# Nanobody swaps against ketohydroxyglutarate aldolase

The target was ketohydroxyglutarate aldolase from Actinophytocola xanthii, possibly just one domain of it.

Target sequence: MERVTVTIEDGADFSTVVEALRRAGFTVAEPLETLGVVTGTVERDALASLSAVPGVSDVERQYEIQLPPPDAPVQ

The site lay mostly on the target's strands, with a helical stretch and some loop residues alongside. It combined hydrophobic Leu32, Leu35 and Val37 with acidic Asp10, Glu30, Asp58 and Glu60.

Starting nanobody: QVQLQESGGGLVQPGGSLRLSCAASGLFSSILLVGWFRQAPGKEREFVAMILVRYGRTDYADSVKGRFTISRDNGKNTVYLQMDSLKPEDTAVYYCAALPRGLPSSFGPEGFASWGQGTQVTVSS

Here is the predicted structure of the unmutated complex.
């Protein structure tokens, strides 16, 4: 699962675009309609489909590289 | 974990200007939103402005639109609030707050994980 932030175009209907994202495999975590942003998760092989949804301005992966070393705590 | 420090508050005459700074230390790249909030004595803390840090998209409370401008300098890990045409009603403690990237539980004040200590702004003749 990839964590992503999706930016929605100002002129697009926020709810309609979010529904289309869900149908493309997006799991909504938190919408922020006032800034046209929604966060959530998607399977890696469905990631490209999000950019094709009408009304989507940008899709940014939240890349978090926290690979624990053999003897380090997870943080 | 990000630590925030506000500065730039003070006493100013009506019609005057102040520029508040919110300096972030720690993992600045982990921040999705920075917001400015204010609280006058005996009143609830109210939203003033916020910025989507990576994209620069902004939003403002109606009471400050056209007078206040939020901006960022990602090279200095700092967010600014330029306050122009100040009124006595703007008198309050101003707080900056950070909402982390990832899966926030709320975009309201409850979802902001890091808060500065506050800076006093007083608008009086």
């Amino acid at each position: 699962m990839e964590r992503v932030t999706v930016t929605i175009e100002d002129g697009a209907d926020f709810s309609t675009v979010v529904e289309a994202l869900r149908r493309a495999g997006f799991t909504v975590a938190e919408p922020l309609e006032t800034l046209g942003v929604v966060t959530g998760t998607v399977e890696r092989d469905a990631l490209a489909s999000l950019s094709a949804v009408p009304g989507v301005s940008d899709v940014e992966r939240q890349y978090e590289i926290q690979l624990p070393p053999p003897d380090a705590p997870v943080q | 974990q990000v630590q925030l420090q506000e500065s730039g508050g003070g006493l100013v005459q009506p019609g005057g200007s102040l520029r508040l700074s919110c300096a972030a230390s720690g993992l600045f790249s982990s921040i999705l939103l920075v917001g400015w909030f204010r609280q006058a004595p005996g009143k609830e803390r109210e939203f003033v402005a916020m910025i989507l840090v990576r994209y620069g998209r902004t939003d403002y409370a109606d009471s400050v639109k056209g007078r206040f401008t939020i901006s960022r300098d990602n090279g200095k890990n700092t967010v600014y609030l330029q306050m122009d045409s100040l009124k006595p009603e703007d008198t309050a403690v101003y707080y900056c707050a950070a909402l982390p990237r990832g899966l926030p539980s709320s975009f309201g004040p409850e979802g902001f994980a890091s808060w500065g200590q506050g800076t006093q702004v007083t608008v009086s003749s």

Residues are numbered sequentially along each chain, not by an antibody scheme, and CDR1 to CDR3 are the binder's variable loops. All structures and binding changes were computed predictions, unconfirmed by experiment. Each variant was made from and compared with the parent sequence, the best design up to that point.

## CDR3 and its CDR2 neighbours

The first variant swapped binder Gly102 to Leu and Phe107 to Asn, both in CDR3, and ranked far worse. Gly102 had grazed target Gln62, while Phe107 had rested against target Glu30, Pro31 and Leu32. No reliable binding pose emerged. A small polar amide probably replaced the ring poorly, though losing glycine's flexibility may also have mattered.

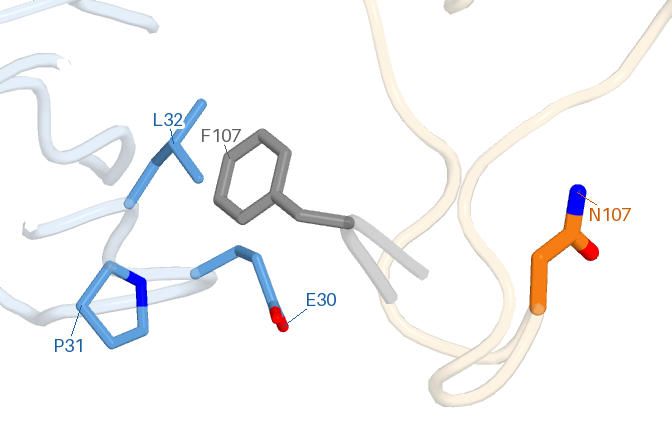
Phe107 to Asn overlaid on the parent pose near target Glu30, Pro31 and Leu32, with the old side chain gray, the new one orange and target residues blue. In every panel, a dashed line is a polar contact in that particular model; the text goes by what most predictions agree on, which may be fewer bonds.

Swapping binder Asp59 to Tyr, Arg101 to Lys, Leu103 to Arg and Ser105 to Arg gave much weaker predicted binding. Asp59 in CDR2 had lain against target Thr34 and Leu35, and Arg101 had formed a salt bridge with target Glu60; the other two had made little or no contact. Crowding by tyrosine or lysine's shorter reach could have been responsible, but the variant could not be placed reliably.

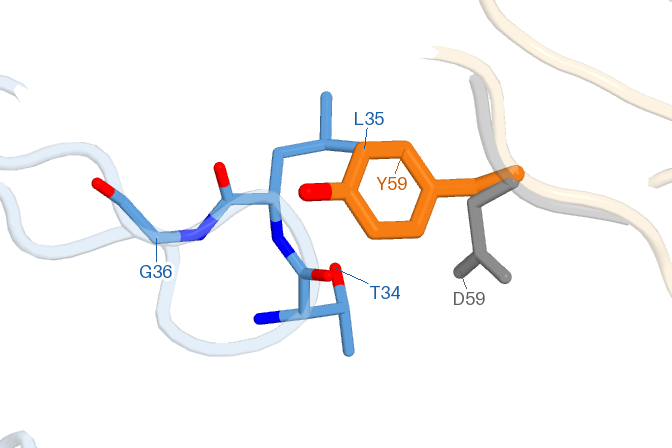
Asp59 to Tyr overlaid on the parent pose beside target Thr34, Leu35 and Gly36.

Binder Ser105 to Arg with Phe107 to Tyr ranked worse. Ser105 had only brushed target Glu30, and placing a positive charge near that acid brought no net benefit. Tyrosine kept the ring at 107 but added a hydroxyl, perhaps unwelcome near target Pro31 and Leu32. The modelled complex was too uncertain to tell.

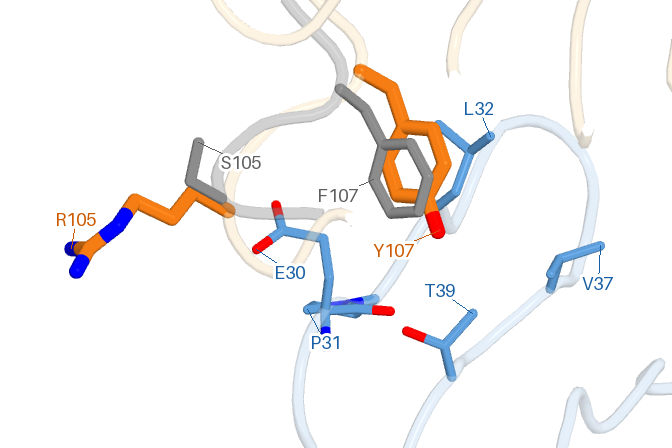
Phe107 to Tyr and Ser105 to Arg on the parent pose, with target Glu30, Pro31 and Leu32.

The variant with binder Thr58 to Ser and Phe107 to Arg was predicted to bind more weakly. Thr58 in CDR2 had scarcely reached target Leu35, so replacing the well-packed ring with a flexible, charged chain seemed the likelier cause. Neither swap was tested alone, and no dependable pose was found.

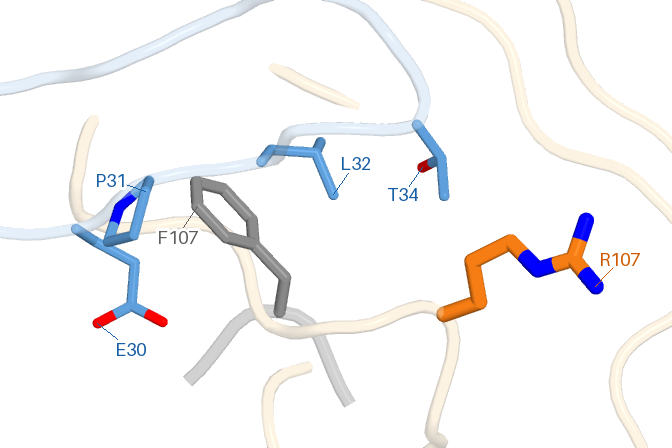
Phe107 to Arg on the parent pose, among target Glu30, Pro31, Leu32 and Thr34.

Binder Pro104 to Val with Ser105 to Thr ranked better, and both swaps were carried forward. Where proline had skimmed target Thr39, valine packed against Thr39 and Gln62 and made backbone hydrogen bonds to target Arg3 and Gln62. Thr105 stayed marginal to target Glu30. Binder Gly102 gained a backbone-to-backbone hydrogen bond with target Tyr63, and binder Phe107 a backbone hydrogen bond to target Glu30. Removing proline frees a backbone NH and may have let the loop settle, although threonine's share was not separated.

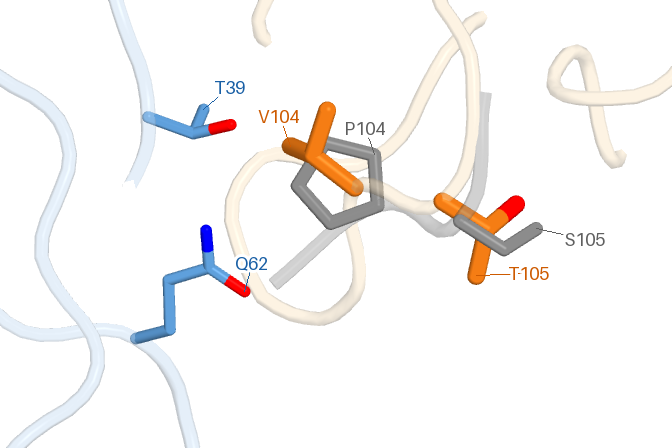
Pro104 to Val and Ser105 to Thr near target Thr39 and Gln62, with the old binder overlaid on the new pose.

On its own, binder Phe107 to Leu ranked far worse. The ring had by now covered target Glu30, Pro31, Leu32 and Thr39, and leucine yielded no trustworthy pose. Hydrophobicity alone appeared insufficient, suggesting that this patch needed phenylalanine's broad, flat face.

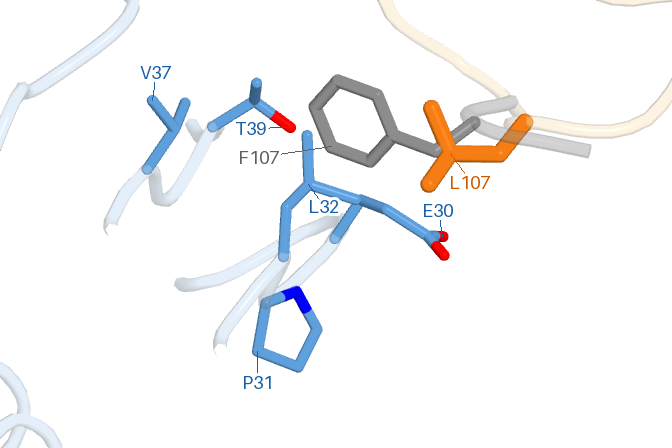
Phe107 to Leu with target Glu30, Pro31, Leu32, Val37 and Thr39.

## The interface margins in CDR1 and CDR3

Swapping binder Pro109 to Glu gave tighter predicted binding, and Glu109 joined the parent sequence. Neither residue at this CDR3 position touched the target consistently. Binder Asp59 lost its packing with target Leu35, and binder Val104 its hydrogen bond to target Arg3, so the contacts did not explain the gain.

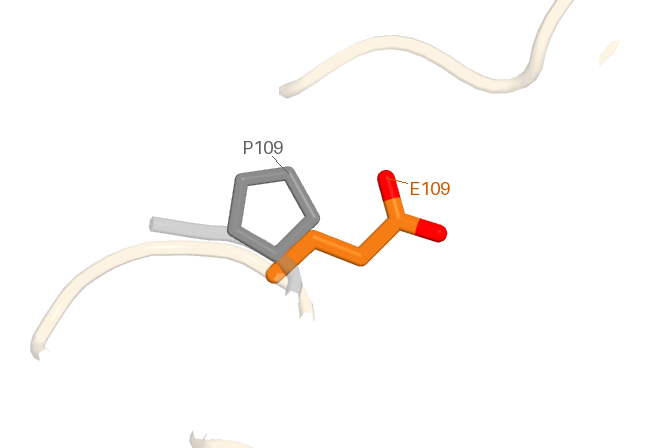
Pro109 to Glu, with no target residue near enough to draw.

In CDR1, binder Leu33 to Ser ranked far worse. Leucine had lightly touched target Leu32 and Leu35, whereas serine held no lasting contact. Binder Met50 came away from target Leu32, Leu52 left target Val37, and Asp59 lost a hydrogen bond to target Thr34. New contacts with target Leu35 and Gly36 did not compensate. Leu33 may have supported the hydrophobic side chains of CDR2.

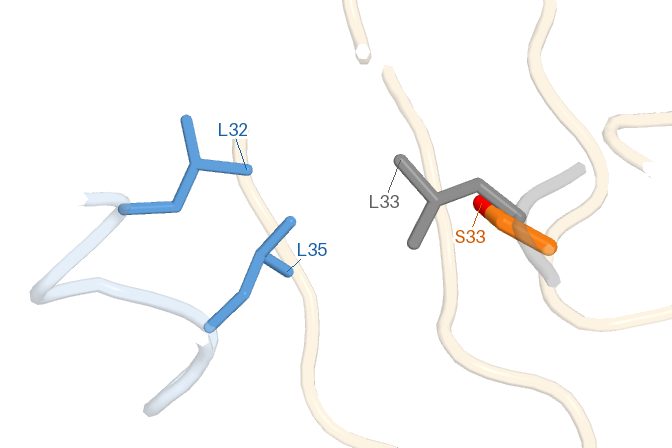
Leu33 to Ser beside target Leu32 and Leu35.

With binder Ser106 to Pro in CDR3, predicted binding was much weaker. Serine had made only glancing contact with target Glu30, yet the variant had no convincing pose. Proline's rigid backbone may have displaced the neighbouring Phe107.

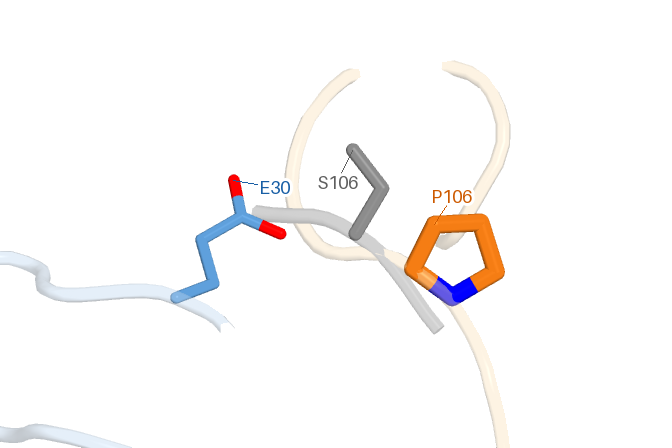
Ser106 to Pro overlaid on the parent pose near target Glu30.

Binder Ser106 to Phe also ranked far worse. The ring, like serine, hardly met target Glu30, so the contacts offered no explanation. Together, the two swaps suggested that the loop needed a small polar residue here.

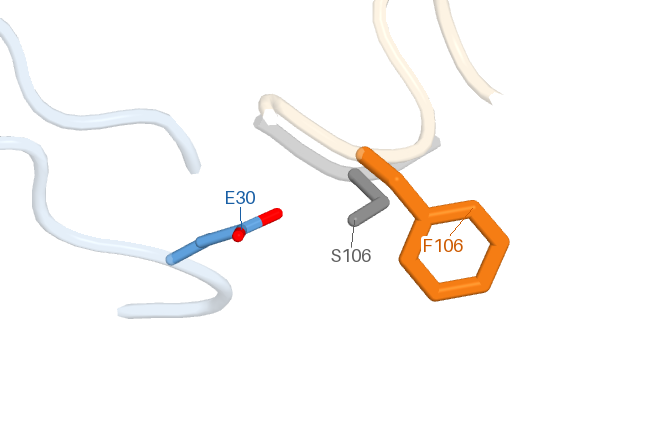
Ser106 to Phe near target Glu30.

The variant carrying binder Gly108 to Lys ranked better and became the parent sequence. Contact with target Glu30 was faint before and after, while binder Val104 regained its backbone hydrogen bond to target Arg3. A positive charge near the acid plausibly helped, though no salt bridge appeared in this model.

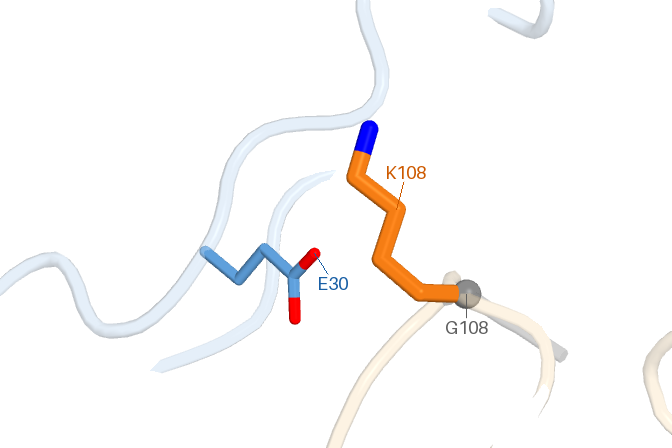
Gly108 to Lys near target Glu30.

## The CDR2 face and surrounding loops

Binder Leu52 to Trp with Arg57 to Ser, both in CDR2, was predicted to bind far more weakly. Leu52 had sat against target Val37. Arg57 had formed a salt bridge with target Asp10, hydrogen-bonded to the backbone of target Ile8 and Leu35, and leaned on Leu35. Serine could hardly span those partners, and tryptophan may have been too bulky, but the pose was unresolved.

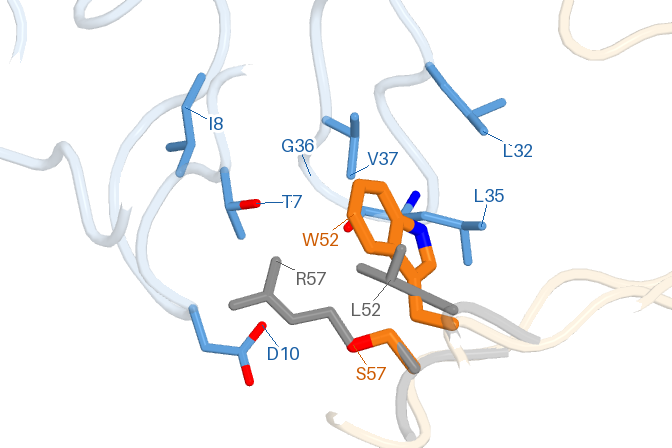
Arg57 to Ser and Leu52 to Trp on the parent pose, with target Ile8, Asp10, Leu35 and Val37.

Combining binder Leu32 to Ala, Arg57 to Ile, Val104 to Asn and Thr105 to Lys ranked far worse. Binder Leu32 and Thr105 had only grazed target Thr5 and Glu30, respectively. Isoleucine could not supply arginine's polar bonds, and asparagine put a polar group where valine had met target Thr39 and Gln62. With no credible pose, the blame could not be divided.

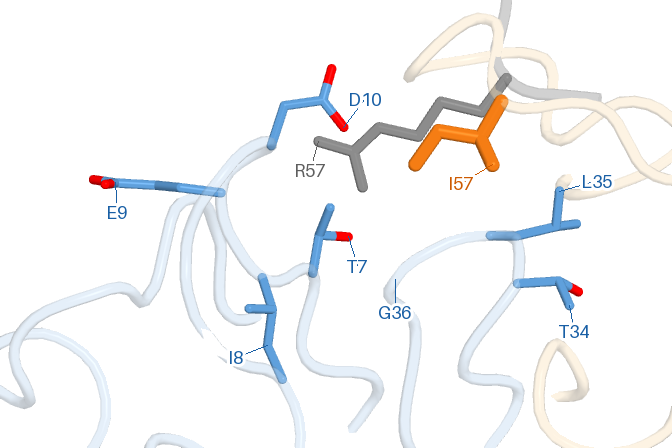
Arg57 to Ile on the parent pose, near target Ile8, Asp10 and Leu35.

## Across the three loops

Binder Leu32 to Tyr with Leu103 to Arg ranked about the same, and neither was kept from this variant. Tyrosine made fuller contact with target Thr5, and position 103 traded packing against target Ile65 for a backbone hydrogen bond to target Gln62. Binder Lys108 gained a salt bridge with target Glu30. However, binder Leu52, Val104 and Phe107 lost contacts with target Val37, Arg3 and Pro31, respectively, perhaps cancelling the gains.

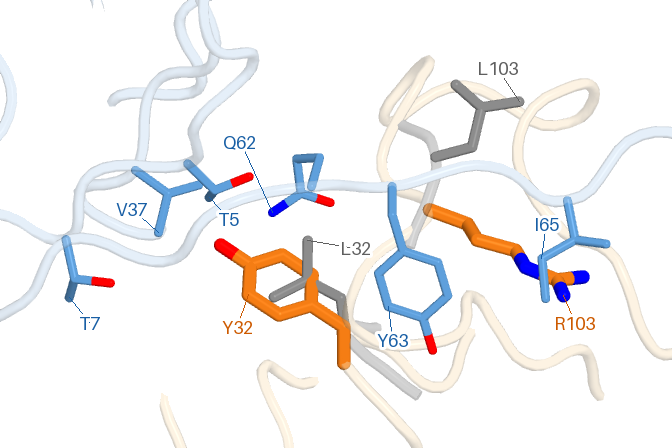
Leu103 to Arg and Leu32 to Tyr with target Thr5, Gln62, Tyr63 and Ile65.

Swapping binder Phe28 to Leu, Leu33 to Ile, Val34 to Ala and Leu103 to Arg gave tighter predicted binding, and all four were kept. Ile33 packed against target Leu35, which leucine had only brushed, and position 103 moved from target Ile65 to Tyr63, whose aromatic ring could suit arginine's flat, charged end. Positions 28 and 34 still lacked stable contacts. Binder Leu52, Arg57 and Arg101 added packing with target Leu35, Asp10 and Glu60, respectively. The fit seemed closer overall, but no single swap could be credited.

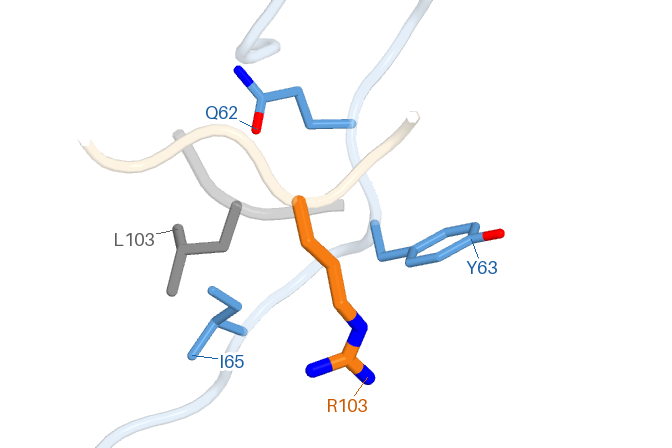
Leu103 to Arg with target Gln62, Tyr63 and Ile65.

Binder Ala113 to Ile left the ranking essentially unchanged and was not adopted. Neither side chain at this CDR3 position engaged the target steadily, so the extra hydrophobic bulk probably had little to pack against.

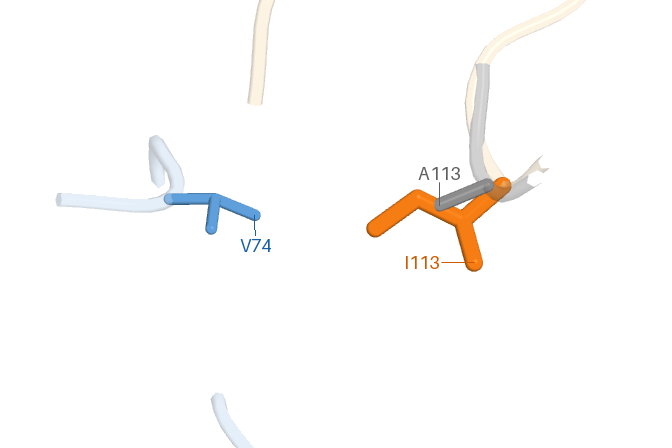
Ala113 to Ile near target Val74, with the old binder overlaid on the new pose.

The variant with binder Met50 to Phe, Tyr55 to Asn, Gly102 to Asn and Phe107 to Trp ranked far worse. Phe50 kept contact with target Leu35 but lost target Leu32, and Asn55 scarcely reached target Thr7, where tyrosine had packed. Asn102 lay against target Tyr63 without glycine's backbone pairing. Trp107 hydrogen-bonded to the backbone of target Glu30 and Pro31 but no longer packed against Pro31. Binder Arg54 gained a salt bridge with target Glu60, while binder Leu52, Arg101 and Lys108 lost contacts. The larger rings may have disturbed a close fit, though the effects were not separable.

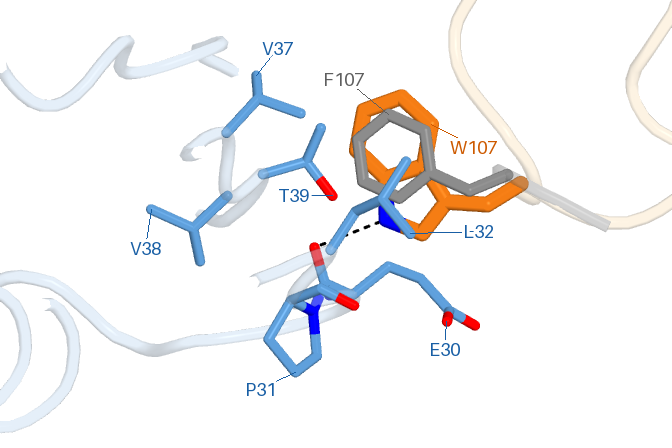
Phe107 to Trp with target Glu30, Pro31, Leu32, Val37 and Thr39.

## The whole interface

The best design ranked far better than the start and had a confidently predicted interface. It carried Phe28 to Leu, Leu33 to Ile, Val34 to Ala, Leu103 to Arg, Pro104 to Val, Ser105 to Thr, Gly108 to Lys and Pro109 to Glu.

Final nanobody: QVQLQESGGGLVQPGGSLRLSCAASGLLSSILIAGWFRQAPGKEREFVAMILVRYGRTDYADSVKGRFTISRDNGKNTVYLQMDSLKPEDTAVYYCAALPRGRVTSFKEEGFASWGQGTQVTVSS

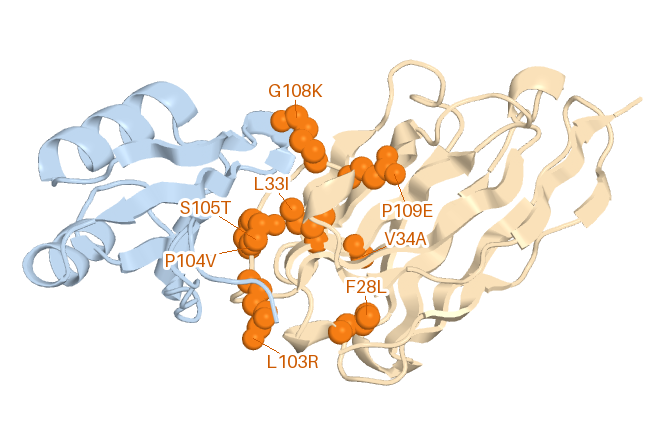
The final complex, with the target pale blue, the binder pale orange and side chains changed from the start as orange spheres.

The predictions favored a hydrophobic centre, with binder Ile33, Met50, Leu52 and Phe107 covering target Leu32, Leu35 and Val37. Around it, they favored positive side chains facing the acids: binder Arg54, Arg57, Arg101 and Lys108 paired with target Asp58, Asp10, Glu60 and Glu30, respectively. Binder Tyr55 and Asp59 met target Thr7 and Thr34. In CDR3, the preferred arrangement had Gly102 and Val104 making backbone hydrogen bonds along target Tyr63 and Gln62, with binder Arg103 resting on that tyrosine.

Single swaps in the binder argued against serine at 33, proline or phenylalanine at 106, and leucine at 107. Every variant that replaced Phe107, Arg57 or Gly102 ranked lower, so the predictions favored keeping all three, although the last two were only ever changed alongside other residues.